# Minibinder variants against a bacterial polymerase nucleotidyl transferase domain-containing protein

Target sequence: MLDQIISQEELGRFCRHWAIVEMAVFGSVLRDDFGPESDIDVLVTFSTEAEWGLLDHVQMESELAELLGRPVDLLTRRAVERSQNPLRRSEILTTAHTVFAQ

Starting binder: PLPERDKQGVLQFYKEYQAAGITSEKEIRMRLRKIVKRQIRKYGVEDEKEVDRIADGFINYAVEEAKRQQ

This is the structural model for those sequences.
């Protein structure tokens, strides 16, 4: 899956640079309808010391998209857990597949 | 009050559009608003009126501060 696109070493360097302690994928990348134009949906958990703002997330998405050769839609675990949509929240959190963990 | 890191980030993006040769304030606002709203939604703000209010706050700050610095 992702290991066919990026090495664990490259992914680990990206995650450590951005203080990401866990990264998971969800959505179409896990399904048969994932295609050449599909975004890769990514769920990240930051270390408690990280203080990234809204535009840091733009930079993160851009860098990861370059590494993966595909558009990336990056969500934080905190934002998903705060979502007022309980079905979406549960679906993401129960189906996400971890690809990096410290 | 708007978080300082986010204000500085939006200001930096505004200046980068200017440096890229986009001279119309209206055009920069339109491009920046699209980006900022998307990130606010991803931060977990689900009420579109609130997304608009927060985004416009950052953009207005960035426009005024960029003018002050020129």
């Amino acid at each position: 899956m992702l290991d066919q696109i990026i090495s664990q070493e490259e992914l680990g360097r990206f995650c450590r640079h951005w203080a990401i302690v866990e990264m998971a994928v969800f959505g179409s990348v896990l399904r048969d309808d994932f295609g050449p134009e599909s975004d890769i949906d990514v769920l990240v958990t930051f270390s408690t010391e990280a203080e990234w703002g809204l535009l840091d997330h733009v930079q993160m998405e851009s860098e990861l998209a370059e590494l993966l050769g595909r558009p990336v839609d990056l969500l934080t675990r905190r934002a998903v857990e705060r979502s007022q949509n309980p079905l979406r929240r549960s679906e993401i959190l129960t189906t996400a597949h971890t690809v990096f963990a410290q | 009050p708007l978080p300082e890191r986010d204000k500085q980030g939006v200001l930096q993006f505004y200046k980068e559009y200017q440096a890229a040769g986009i001279t119309s304030e209206k055009e920069i606002r339109m491009r920046l608003r699209k980006i900022v709203k998307r990130q606010i939604r991803k931060y977990g703000v689900e009420d579109e009126k609130e997304v608009d209010r927060i985004a416009d706050g950052f953009i207005n700050y960035a426009v005024e501060e960029a003018k002050r610095q020129q």

All structures here are generated by a model, and all effects on binding are predicted from them rather than measured.

## The hydrophobic patch and the acidic pair

The first mutant carries V10E in binder helix 1 and is a far poorer predicted binder than the starting design, which serves as the reference. V10 rests against target L55, while the glutamate version cannot be placed reliably on the target. A charge is probably costly beside this nonpolar side chain.

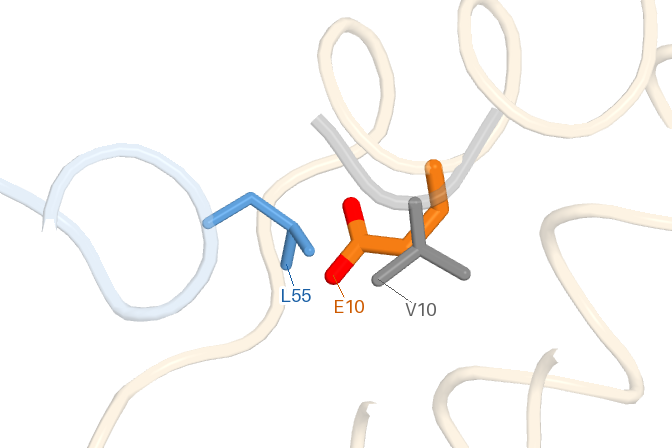
V10E overlaid on the reference pose beside target L55, with the old side chain gray, the new one orange and the target blue. Throughout, dashed lines are the polar contacts of just the one model drawn; a bond that most other predictions lack is treated as absent in the text.

K42F, in binder helix 2, comes out far behind in the prediction. The lysine forms salt bridges with target E61 and D73, hydrogen-bonds to the target L74 backbone and lies against L74 and L75. Phenylalanine can supply none of the polar interactions, which may be why no convincing complex emerges.

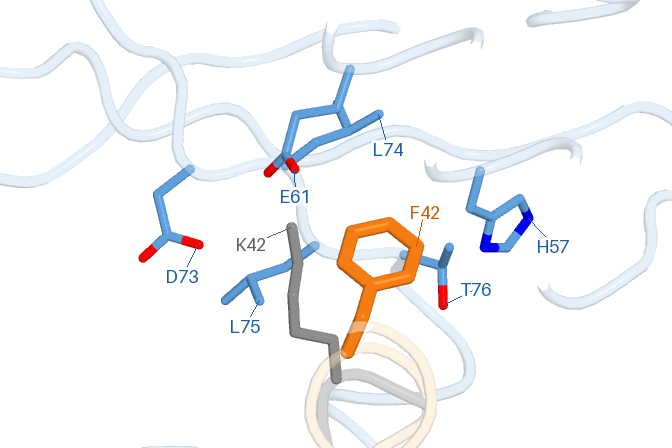
K42F among target H57, E61, D73, L74, L75 and T76.

With F58L in binder helix 3, the modelled interface improves greatly. The phenylalanine presses on target L54, whereas leucine only grazes it. Binder I35 gains contact with target V58, and binder E46 loses a hydrogen bond to the target Q84 backbone. The smaller side chain may let helix 2 settle closer. This mutant becomes the reference.

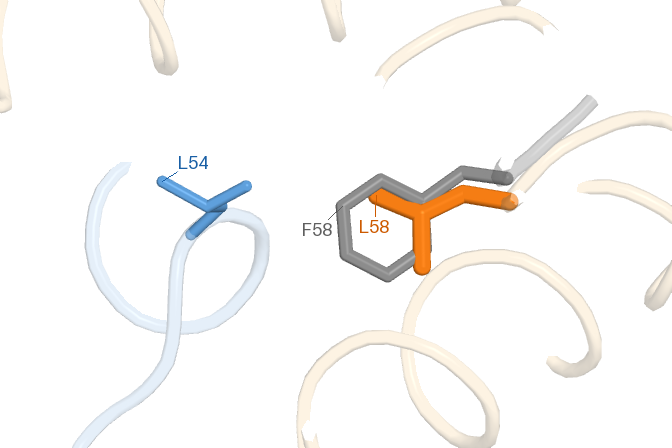
F58L next to target L54.

F13L, in helix 1, leaves predicted binding about level. The ring spans target L55 and V58, while leucine just reaches L55. Binder V10 and I35 lose their hydrophobic contacts, perhaps offset by new hydrogen bonds from binder E46 to target S83 and Q84. The reference keeps F13.

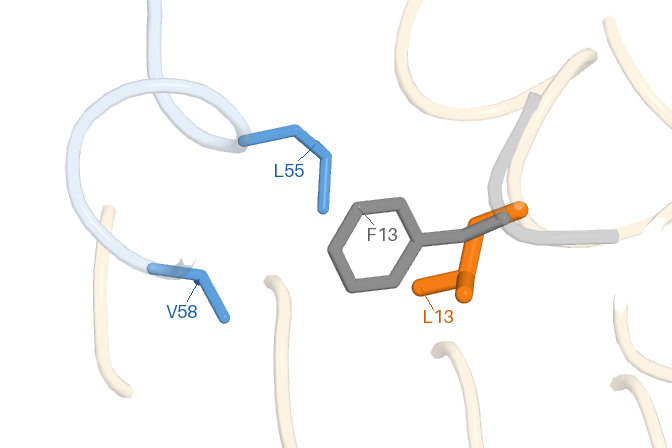
F13L with target L55 and V58.

## Around target L54 and L55

I40L, in helix 2, is predicted to stabilize the complex. Both isomers sit against target L54, so the benefit may come through their neighbours. Binder Q39 gains a hydrogen bond to the target L54 backbone, and binder Y43 gains one to the target L74 backbone, plus contact with target T76. The edit joins F58L in the reference.

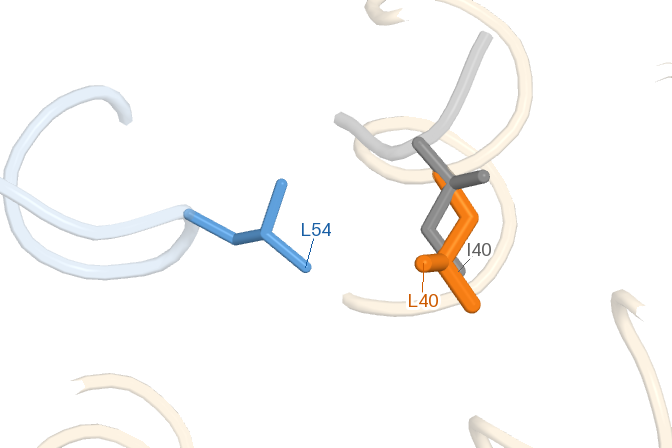
I40L beside target L54.

The modelled interface deteriorates sharply with D6I in helix 1. D6 lies against target L54 and hydrogen-bonds to its backbone. An isoleucine side chain cannot make that bond, and the mutant has no dependable pose, suggesting that this polar contact helps position the helix.

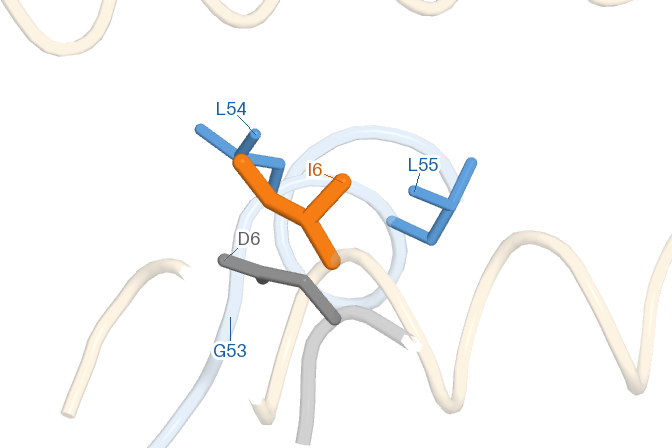
D6I overlaid on the reference pose, with target G53, L54 and L55.

G9Y, also in helix 1, is a much poorer predicted binder. G9 only brushes target L55, yet with tyrosine the binder's placement becomes uncertain. Glycine probably allows a close approach that leaves no room for a ring.

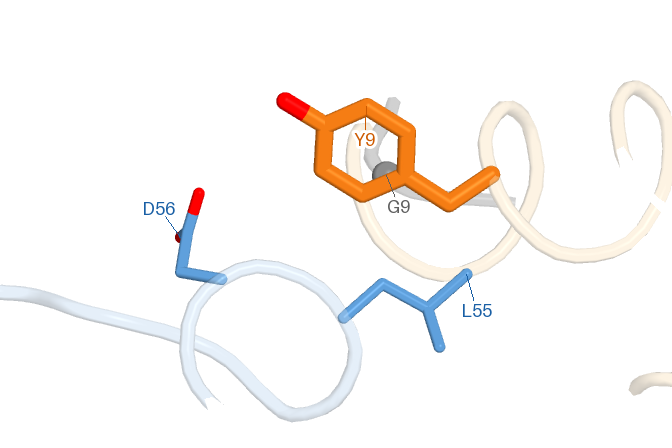
G9Y near target L55 and D56.

Made on the reference that now includes L40, F13L comes out behind in the prediction. Leucine holds on to target L55 but gives up target V58. Binder I35 also loses V58, and binder Q39 loses its bond to the target L54 backbone, so the ring may support helix 2 in this background.

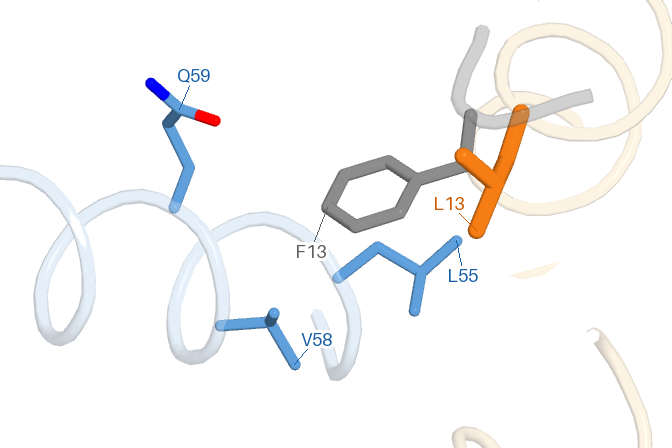
F13L with target L55, V58 and Q59.

L40D is predicted to destabilize the complex severely. The leucine covers target L54, and with aspartate no trustworthy binding arrangement is found. The likely cause is a short, charged group in a place that calls for hydrocarbon.

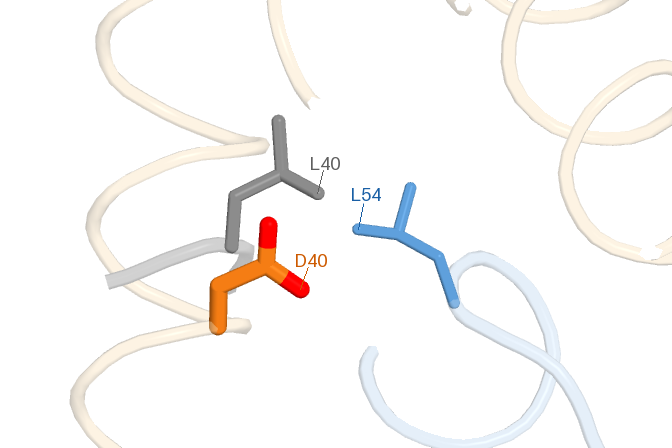
L40D beside target L54.

## The end of binder helix 2

K42V falls far behind the reference in the prediction. Valine makes only glancing contact with target H57, abandoning the salt bridges to target E61 and D73 and the bond to the target L74 backbone. Binder I35, Q39 and Y43 lose interactions too, so the lysine appears to anchor this stretch.

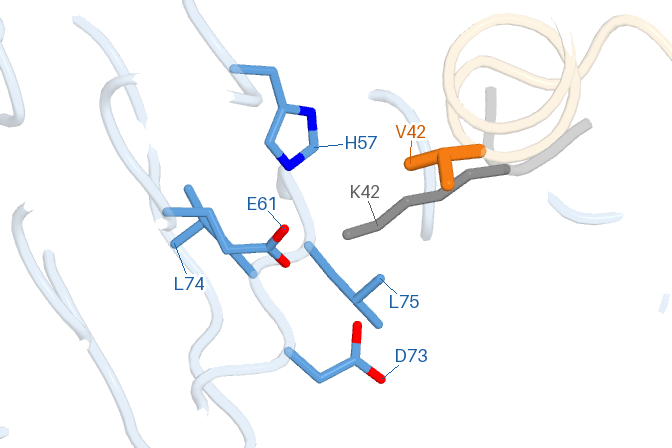
K42V among target H57, E61, D73, L74 and L75.

L40G gives a far poorer predicted binder. Leucine's contact with target L54 is gone, glycine finds no lasting partner, and binder Q39, K42 and Y43 lose their hydrogen bonds to the target backbone. As no charge is introduced here, position 40 seems to need nonpolar bulk, though glycine may also loosen the helix.

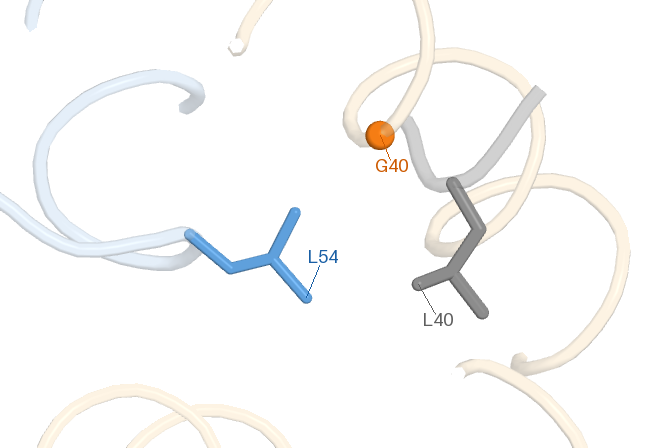
L40G beside target L54.

Y43Q comes out ahead in the prediction. The tyrosine lies against target L54, H57, T76 and A79 and bonds to the target L74 backbone, while glutamine only skims L54, H57, T76 and A79. Binder Q39 trades its bond to target L54 for contact with target H57, and binder E46 meets target Q84. These contacts do not clearly explain the gain. The reference now carries F58L, I40L and Y43Q.

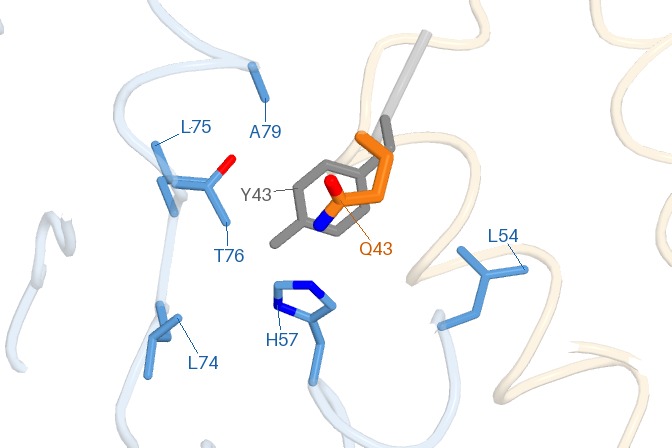
Y43Q among target L54, H57, L74, L75, T76 and A79.

## Polar contacts at the rim

R5Q, in helix 1, makes little difference to predicted binding. Arginine forms a salt bridge with target D56 and leans on target W52 and G53. Glutamine keeps the G53 contact and hydrogen-bonds to D56 and the target E51 backbone, apparently an even exchange. R5 stays in the reference.

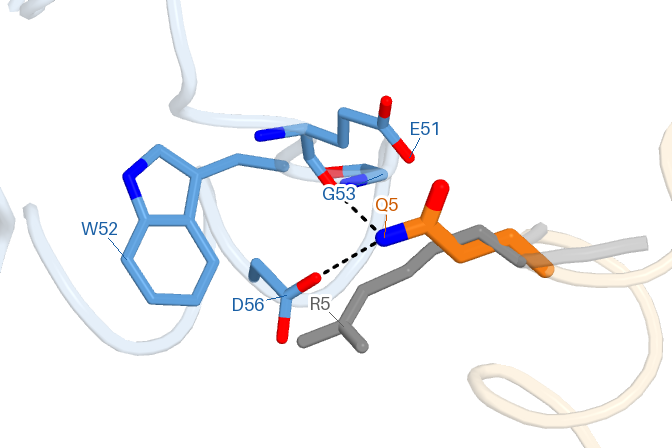
R5Q with target E51, W52, G53 and D56.

With K42S, the modelled interface deteriorates greatly. Serine has only faint contact with target L75 and A79 and none of the lysine's polar bonds. Binder Q39 picks up a hydrogen bond to target E61 and binder Q43 settles against target L54, but these seem a poor substitute for a long, positively charged side chain.

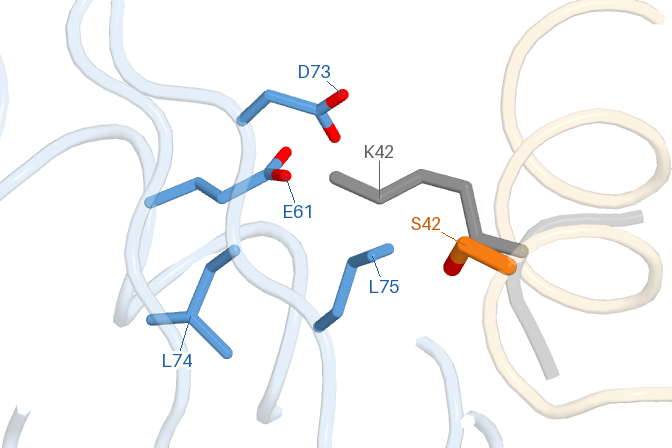
K42S with target E61, D73, L74 and L75.

## The surface facing target L55, and the binder loop

V36R, in helix 2, is predicted to destabilize the complex strongly. Valine lightly touches target L54 and L55, and the arginine mutant cannot be positioned with confidence. A long, charged side chain probably crowds these leucines.

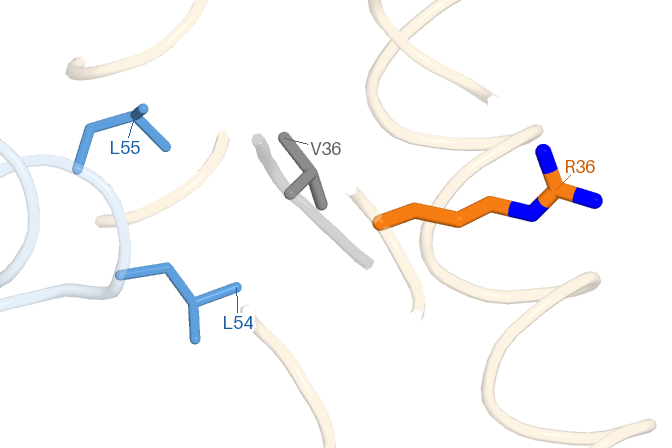
V36R overlaid on the reference pose, with target L54 and L55.

On the reference containing Q43, F13L is roughly neutral in the prediction and is not adopted. The ring's contacts with target L55 and V58 shrink to a light touch on L55, and binder V10 loses that leucine. Binder E46 gains a bond to the target Q84 backbone, as in the earlier neutral F13L mutant, which may compensate.

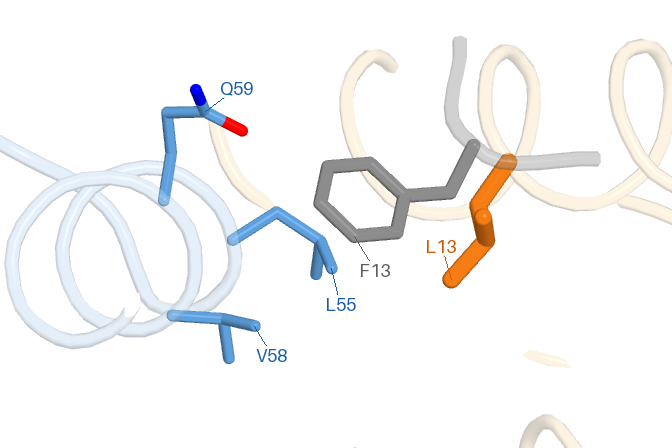
F13L near target L55, V58 and Q59.

G9V ends up far behind in the prediction. In place of glycine's slight contact with target L55, there is no reliable pose at all. Valine is much smaller than tyrosine, so the space here is probably very tight.

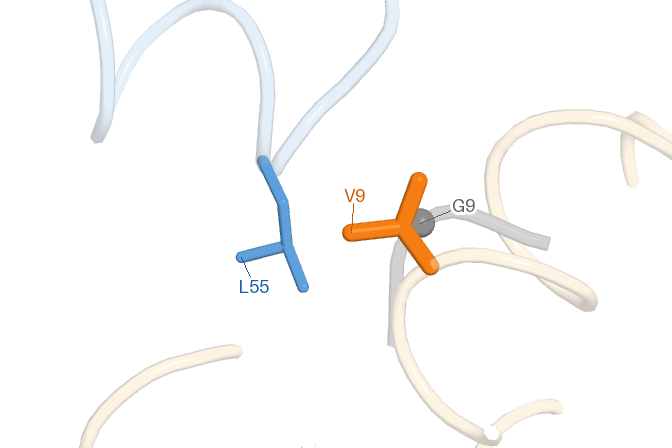
G9V beside target L55.

E46D, in the loop after helix 2, is about as good a predicted binder as the reference. Glutamate rests against target Q84, and the shorter aspartate hardly reaches it, suggesting that this contact contributes little. E46 is retained.

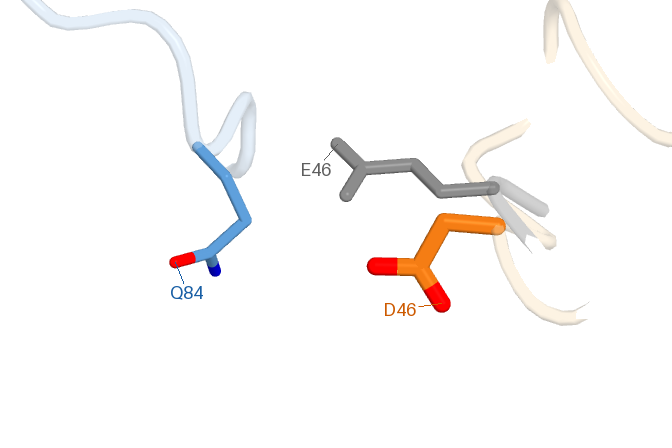
E46D next to target Q84.

## The interface as a whole

The best design combines F58L, I40L and Y43Q and is a far better predicted binder than the start.

Final binder: PLPERDKQGVLQFYKEYQAAGITSEKEIRMRLRKIVKRQLRKQGVEDEKEVDRIADGLINYAVEEAKRQQ

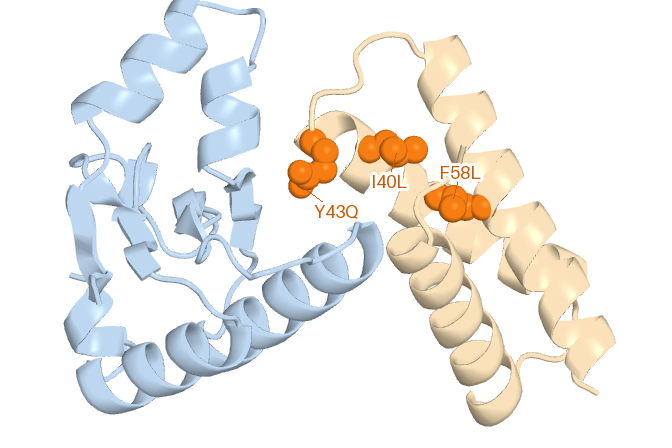
The final complex, with the target pale blue, the binder pale orange and the side chains that differ from the start as orange spheres.

The predictions favor a closely fitted nonpolar surface over target L54, L55 and V58, supplied by binder V10, F13, I35 and L40, with Q39 alongside. Shape appears to count for more than size: leucine is preferred to isoleucine at binder position 40 and to phenylalanine at 58, and glutamine to tyrosine at 43. Phenylalanine is the safer choice at 13, where leucine at best draws level.

They also favor two polar anchors. Binder D6 bonds to the target L54 backbone, and binder K42 reaches target E61, D73 and the L74 backbone. The rim is more forgiving, accepting glutamine at binder position 5 and aspartate at 46.

The changes to avoid, by these predictions, are charge at binder positions 10, 36 and 40, removal of the side chain at 40, added bulk at G9, and replacements for D6 or K42 that cannot make their polar bonds.